# Shaping a nanobody against TubR

The target was TubR, a DNA-binding transcriptional repressor from Bacillus.

Target sequence: MNRDHFYTLNIAEIAERIGNDDCAYQVLMAFINENGEAQMLNKTAVAEMIQLSKPTVFATVNSFYCAGYIDETRVGRSKIYTLSDLGVEIVECFKQKAMEMRNL

Starting nanobody sequence: QLQLQESGPGLVKPSETLSLTCTVSGGSISLMRYLWSWIRQPPGKGLEWIGHILNGFFALYNPSLENRVTISVDTSKNQFSLKLSSVTAADTAVYYCARATLLRGKAGDYDYRGQGTLVTVSS

Predicted structure:
């Protein structure tokens, strides 16, 4: 399969790409709380959680929305985001990797 | 350069709680990319993974210790901790704190590891 081709990436390949980009990883994982549960956030909350510049974080949130990793919902005048089904599957790859890194 | 240093009592009485702290310097513990880990080596035996925590998300523990172990993070002090309750002589070991990077390497591949601290469980 040609990586720079017309074919779609599988979820494991997407997770690897996100995992190798510190900003992308932090933005996606911001949608998981301390209990491992998905949470809803606006862009400003994401930026405050990960201490990167707002322009960088906002660009990443926008790219994730366009790629379908997060969903957008309007509440009043605010836009809030939550993990999509695909976003959840990507995060599960990270959780599975954390479980595989258990040194039993 | 990142450094990890274990601290805590070297002697713990049976049935009490073993409590250790790992102080991280030269880097931030609040980054959600690392597995902050505790491992131990009983005398004459191999390394045993106790558990790790992905800060801001969750902790995972060795099933054999799960009922007695808690790992926690104190971001204000740049530290993470181990509590192991109801200790016995079998818990006597050198305890290490360590960091692994999620999605890089395999189980047991630690980027950084502390020097280790001996904890003896004895009356």
């Amino acid at each position: 399969m040609n990586r720079d081709h017309f074919y779609t990436l599988n979820i494991a390949e997407i997770a690897e790409r996100i995992g190798n980009d510190d900003c992308a990883y932090q933005v996606l994982m911001a949608f998981i709380n301390e209990n491992g549960e998905a949470q809803m956030l606006n862009k400003t909350a994401v930026a405050e959680m990960i201490q990167l510049s707002k322009p960088t974080v906002f660009a990443t949130v926008n790219s994730f929305y366009c790629a379908g990793y997060i969903d957008e919902t309007r509440v009043g005048r605010s836009k809030i985001y939550t993990l999509s089904d695909l976003g959840v599957e990507i995060v599960e790859c990270f959780k599975q990797k954390a479980m595989e890194m258990r040194n039993l | 350069q990142l450094q990890l240093q274990e601290s805590g009592p070297g002697l713990v009485k049976p049935s009490e709680t073993l409590s250790l702290t790992c102080t991280v310097s030269g880097g931030s513990i609040s980054l959600m990319r690392y597995l902050w880990s505790w491992i131990r080596q009983p005398p004459g035996k191999g390394l045993e993974w106790i558990g790790h925590i992905l800060n801001g998300f969750f902790a995972l523990y060795n099933p054999s210790l799960e009922n007695r172990v808690t790992i926690s993070v104190d971001t204000s002090k740049n530290q993470f901790s181990l509590k192991l309750s109801s200790v016995t002589a079998a818990d006597t070991a050198v305890y290490y704190c360590a960091r692994a990077t999620l999605l890089r390497g395999k189980a047991g591949d630690y980027d950084y590891r502390g020097q280790g601290t001996l904890v003896t469980v004895s009356s």

The site comprised two largely helical stretches of TubR and their adjoining loops, roughly Ala15 to Gly36 and Phe94 to Leu104. The nanobody approached it with all three binding loops (CDR1, CDR2 and CDR3) and part of its framework. Residues are numbered sequentially along each chain, without an antibody numbering scheme.

Nothing was measured experimentally; all structures and binding effects are computational predictions. Each trial made one or more swaps in the best design so far, called the parent.

## 1. L54V/F57I

L54V/F57I on the target: probable impairment, by prediction. In the parent's CDR2, Phe57 rested against TubR Met29 and Ile32, while Leu54 had no lasting contact with the target. Both swaps introduced smaller, beta-branched hydrophobic side chains. The variant could not be placed reliably on TubR, and this trial alone could not separate the two effects. The starting design remained the parent.

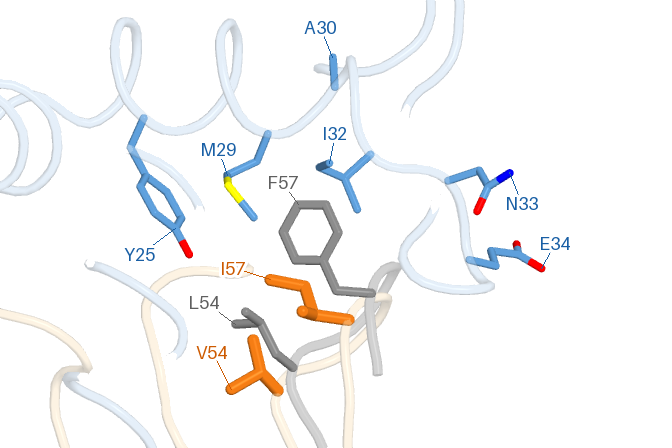
The L54V/F57I swaps near TubR Met29, Ile32 and Glu34, with old side chains in gray, new ones in orange and target residues in blue. The close-ups each come from a single predicted structure, whose polar contacts are dashed; some don't hold up in repeat predictions, and the text doesn't count them.

## 2. A100G

What A100G did, basically, was reduce predicted binding. Ala100 in CDR3 only grazed TubR Met101, yet the glycine variant had no dependable bound position. Glycine frees the backbone, so the alanine may have mattered for holding the loop in shape. The swap was dropped.

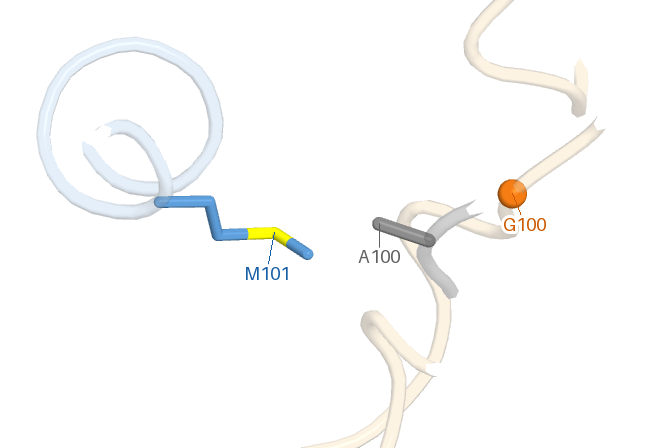
The A100G swap beside TubR Met101.

## 3. A107I

The computed verdict on A107I was reduced binding. Ala107 in CDR3 lay against TubR Met101 and Asn103, and with isoleucine no convincing complex formed. A bulky, branched side chain may have been too much for this spot. The parent stood.

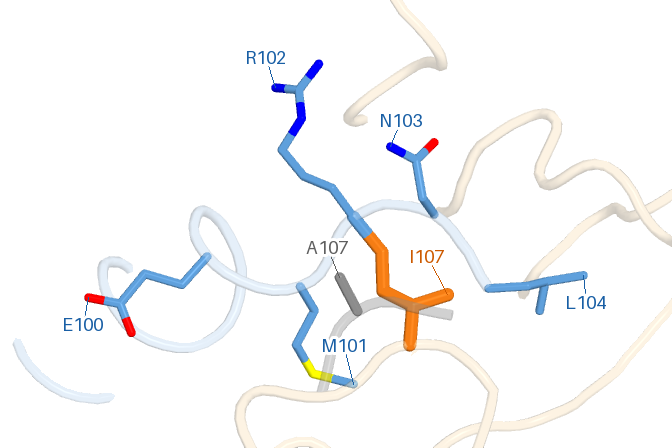
The A107I swap beside TubR residues Glu100 to Leu104.

## 4. L60T

Next came L60T. Predicted call: about the same binding. Leu60 in CDR2 touched TubR Met99 and Arg102, and threonine kept both partners. The position apparently tolerated a smaller, more polar residue, but with no gain the parent kept leucine.

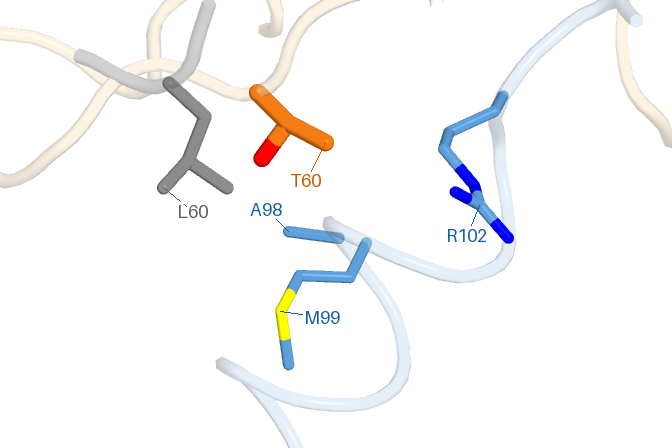
The L60T swap near TubR Ala98, Met99 and Arg102.

## 5. K106R

Swapped into the parent, K106R impaired modelled binding. Lys106 in CDR3 made only marginal contact with TubR Met101, and the arginine variant's placement was uncertain. The positive charge was preserved, and the contacts did not explain the loss. Lysine stayed.

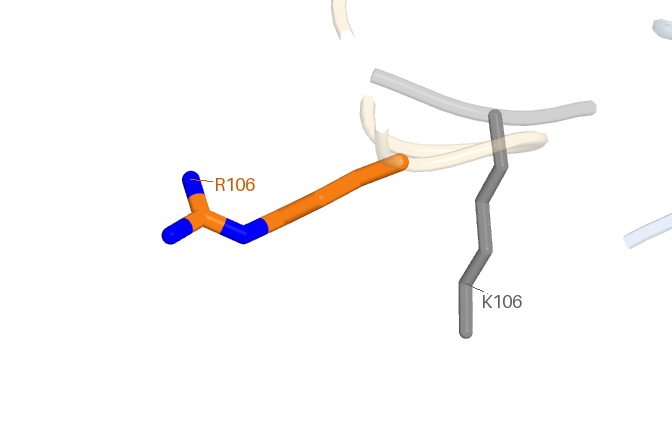
The K106R swap, with no target residue close enough to be drawn.

## 6. R33G/G108L

R33G/G108L on the target: a predicted impairment. Arg33 in CDR1 had formed a salt bridge with TubR Asp22, hydrogen-bonded to the backbone of Gly19 and leaned on Tyr25. Gly108 in CDR3 had just brushed TubR Asn103. The variant gave no trustworthy arrangement. Lost arginine contacts, a looser CDR1 or crowding by leucine could each have contributed, and neither swap was kept.

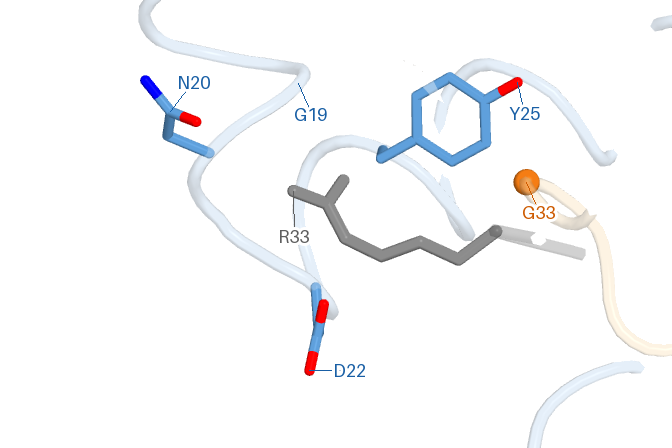
The R33G swap near TubR Gly19, Asn20, Asp22 and Tyr25.

## 7. G56A/F58G

What G56A/F58G did was leave predicted binding roughly as it was. In CDR2, Gly56 had skimmed TubR Asn33 and Glu34, whereas alanine settled against Asn35. Removing the binder's Phe58 ring gave up packing with TubR Lys95 and Ala98, leaving a faint touch on Met99. A gain may have offset a loss, or neither may have mattered much. The parent was unchanged.

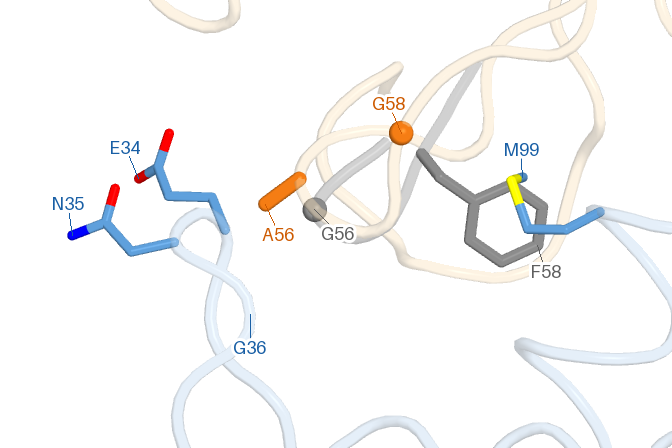
The G56A/F58G swaps near TubR Glu34, Asn35 and Met99, with the old binder laid onto the new pose.

## 8. F57I

The verdict on F57I was greatly improved predicted binding. Phe57 in CDR2 had lain against TubR Met29 and Ile32, while isoleucine met the loop residue Glu34, whose side-chain carbons offer some nonpolar surface.

The interface shifted elsewhere too. Binder Leu31 gained TubR Met29 and Met49, and binder Arg33 gained TubR Asn20. The backbone hydrogen bond from binder Met32 to TubR Tyr25 disappeared, as did the packing of binder Phe58 and Leu103 with TubR Ala98 and Phe94, respectively. The smaller side chain perhaps let the whole nanobody seat better.

This variant became the parent. Since trial 1 differed from it only by L54V, that swap was evidently the liability in the pair.

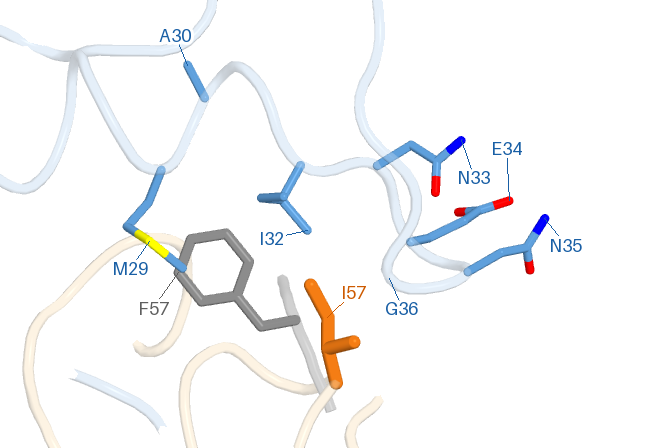
The F57I swap near TubR Met29, Ile32 and Glu34.

## 9. L31T/H52Y/N55V

For L31T/H52Y/N55V, the predicted call was sharply reduced binding. Leu31 in CDR1 had contacted TubR Met29 and Met49. His52 in CDR2 had hydrogen-bonded to the backbone of TubR Ala98 while nestling against Met101 and Arg102. Binder Asn55 had hydrogen-bonded to TubR Tyr25 and also touched Met29.

No credible complex emerged. Tyrosine may have been too long for the histidine's niche, and valine has no side-chain hydrogen bonding, but no single swap could be blamed. All three were discarded.

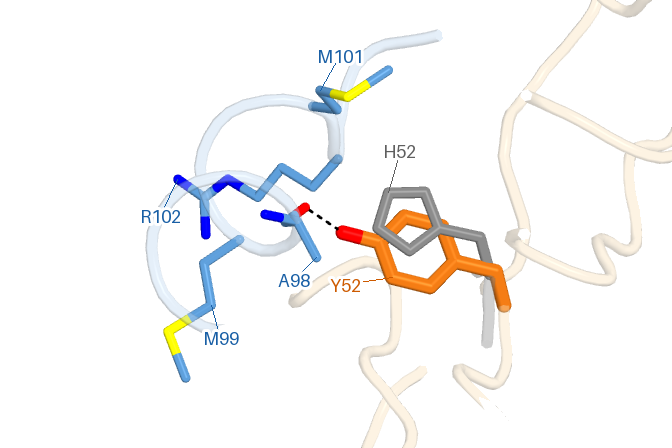
The H52Y swap near TubR Ala98, Met101 and Arg102.

## 10. R33A/A107P

Introduced into the parent, R33A/A107P boosted predicted binding. In CDR1, alanine gave up the arginine's salt bridge to TubR Asp22 and hydrogen bonds to Gly19 and Asn20, keeping only the contact with Tyr25. In CDR3, proline retained the alanine's partners, TubR Met101 and Asn103. Binder Met32 and Leu103 gained TubR Asp22 and Glu16, respectively, while binder Leu31 lost both target methionines.

Salt bridges can be worth little once the cost of shedding water is paid, and a compact proline may have steadied CDR3. Either swap could have driven the gain, and both were carried forward.

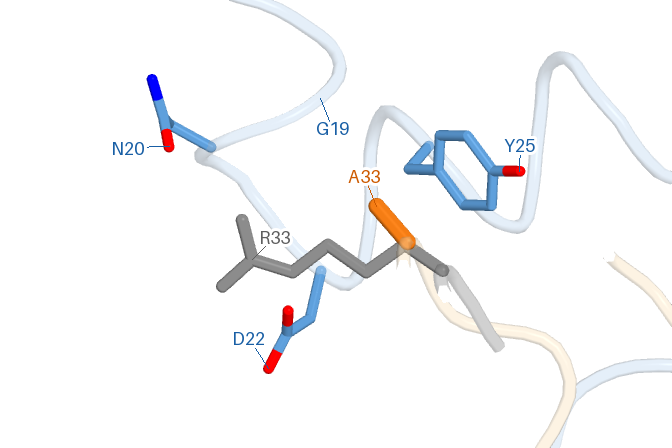
The R33A swap near TubR Gly19, Asn20, Asp22 and Tyr25.

## 11. N55S/R104K

N55S/R104K on the target: a large predicted impairment. Asn55 in CDR2 had sat against TubR Tyr25 and Met29, hydrogen-bonding to the tyrosine, while Arg104 in CDR3 had scarcely reached TubR Asn20 and Met101. Although both swaps were chemically conservative, the variant found no well-defined position. Serine may have been too short to fill the asparagine's place, though the lysine could also have contributed. The parent stood.

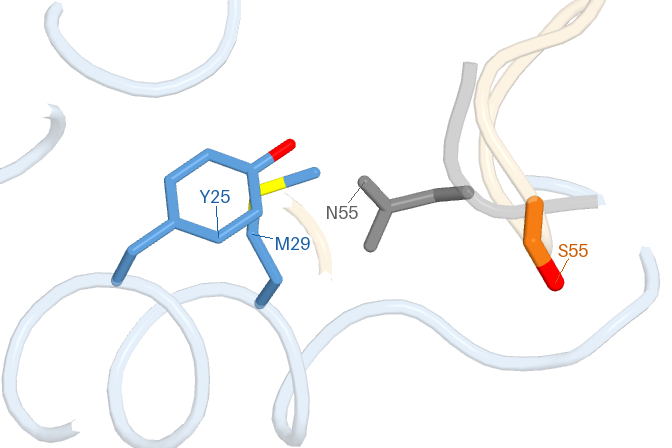
The N55S swap near TubR Tyr25 and Met29, with the variant laid onto the earlier design's pose.

## 12. L102V

What L102V did, basically, was cut predicted binding severely. Leu102 in CDR3 fitted against TubR Phe94, Lys97 and Ala98, a helical face offering a ring, a long carbon chain and a methyl group. With valine, the binding geometry was unresolved. Being shorter and branched nearer the backbone, valine probably could not fill this patch. Leucine was retained.

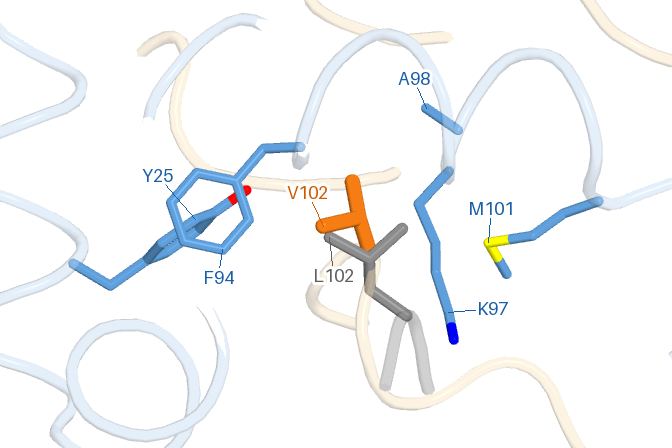
The L102V swap near TubR Phe94, Lys97 and Ala98.

## 13. L31S/M32G/L60F

The modelled verdict on L31S/M32G/L60F was improved binding. In CDR1, Leu31 had only grazed TubR Tyr25 and Gln26, whereas serine made a backbone hydrogen bond to Gln26. Binder Met32 had rested on TubR Asp22 and Gln26, and glycine kept just light contact with Asp22 and Tyr25. In CDR2, Phe60 covered the same TubR residues as leucine had: Ala98, Met99 and Arg102.

Elsewhere, binder Ala33 gained TubR Gly19, binder Leu54 gained TubR Ala98, and binder Arg104 hydrogen-bonded to TubR Asn20. Binder Asn55 lost its hold on TubR Tyr25, so that hydrogen bond appeared dispensable. A slimmer CDR1 may have allowed a closer approach, or the ring may have packed more fully. The three swaps entered the new parent together.

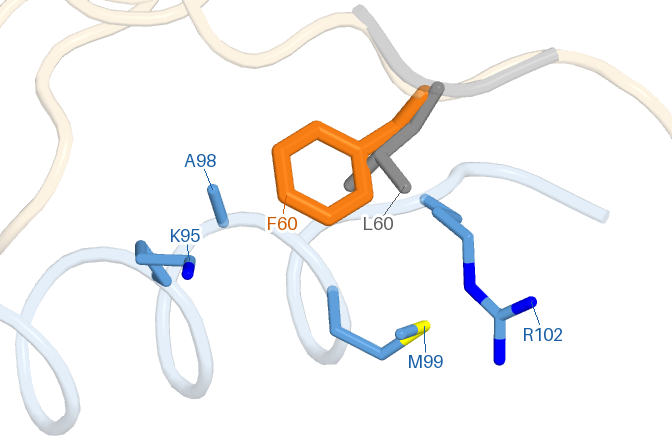
The L60F swap near TubR Lys95, Ala98, Met99 and Arg102.

## 14. R104K

Then came R104K alone. Predicted call: essentially no change in binding. Arg104 in CDR3 had hydrogen-bonded to TubR Asn20, which lysine hardly reached, so that bond seemed to add little. This also pointed to N55S as the likelier problem in trial 11, although the parent had changed since then. Arginine stayed.

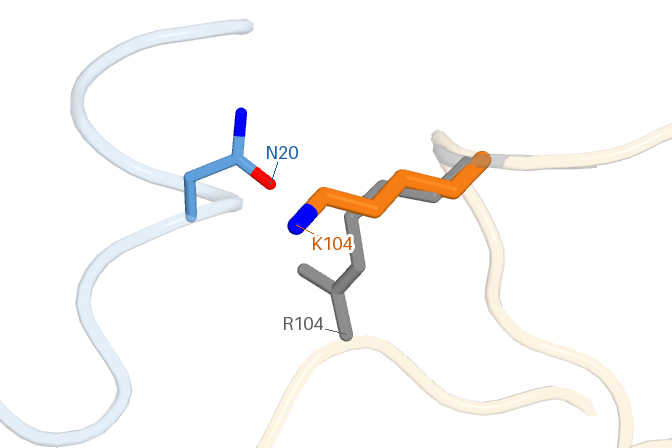
The R104K swap beside TubR Asn20.

## 15. F58K/F60L/L103F

Swapped into the parent, F58K/F60L/L103F impaired computed binding. Phe58 in CDR2 had lain against TubR Ile32, Gly36 and Lys95, whereas lysine found no stable partner. Binder Leu60 kept the phenylalanine's contacts. In CDR3, Phe103 added TubR Ala15, Phe94 and Lys97 to the leucine's partners, Glu16 and Gly19.

Binder Ile57 gained TubR Met29 and Phe94, binder Asn55 traded TubR Met29 for a backbone hydrogen bond to Tyr25, and binder Leu54 lost TubR Ala98. The new contacts did not amount to a better fit. Losing the CDR2 rings or enlarging the CDR3 residue may have unsettled the interface, and the set was dropped.

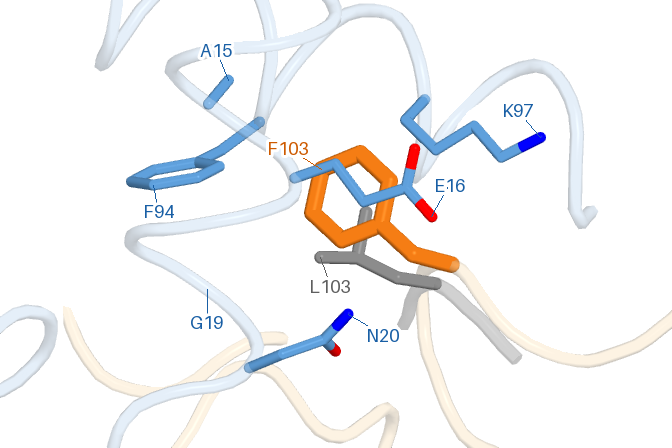
The L103F swap near TubR Ala15, Glu16, Gly19, Phe94 and Lys97.

## 16. A33P

A33P on the target: probable impairment, as modelled. Proline in CDR1 kept the alanine's contacts with TubR Gly19 and Tyr25 and added Phe94, while binder Leu103 gained TubR Lys97. However, the hydrogen bonds from binder Ser31 to TubR Gln26 and from binder Arg104 to TubR Asn20 were lost. Proline's restricted backbone may have bent CDR1 out of a favorable shape. The parent kept alanine.

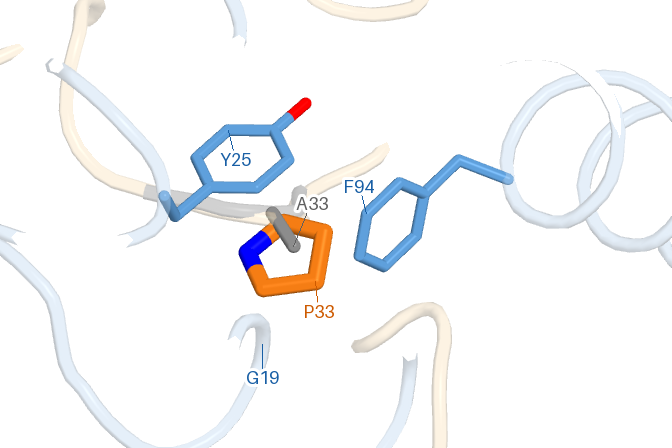
The A33P swap near TubR Gly19, Tyr25 and Phe94.

## What TubR wants from a binder

The best design came from trial 13. It carried L31S/M32G/R33A/F57I/L60F/A107P, had a confidently modelled interface and was predicted to bind far better than the start.

Final nanobody sequence: QLQLQESGPGLVKPSETLSLTCTVSGGSISSGAYLWSWIRQPPGKGLEWIGHILNGIFAFYNPSLENRVTISVDTSKNQFSLKLSSVTAADTAVYYCARATLLRGKPGDYDYRGQGTLVTVSS

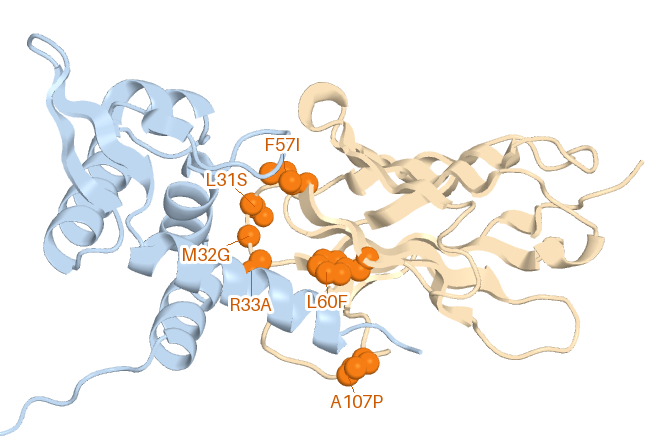
The whole final complex, with TubR in pale blue, the nanobody in pale orange and side chains that differ from the start as orange spheres.

The predictions favored mostly hydrophobic coverage of TubR Phe94 to Leu104. Binder Leu102 and Leu54 had the clearest support, since valine was harmful at either position. Binder His52 supplied a hydrogen bond to the target backbone, while Leu35, Trp49 and Pro63 added packing but were never varied. Binder position 60 was more tolerant, with phenylalanine in the best combination.

Around TubR Met29 to Gly36, the predictions strongly favored isoleucine over phenylalanine at binder position 57, and more tentatively supported keeping Asn55. Facing TubR Gly19 to Gln26, they favored designs with small residues at binder positions 31 to 33, though these arrived in combined swaps. In CDR3, they favored alanine at 100, lysine at 106 and a compact alanine or proline at 107.

The swaps to avoid in the binder, by these predictions, were valine at 54 or 102, proline at 33, glycine at 100, arginine at 106 and isoleucine at 107. Overall, well-fitted side chains appeared to count for more than a salt bridge or a longer list of contacts.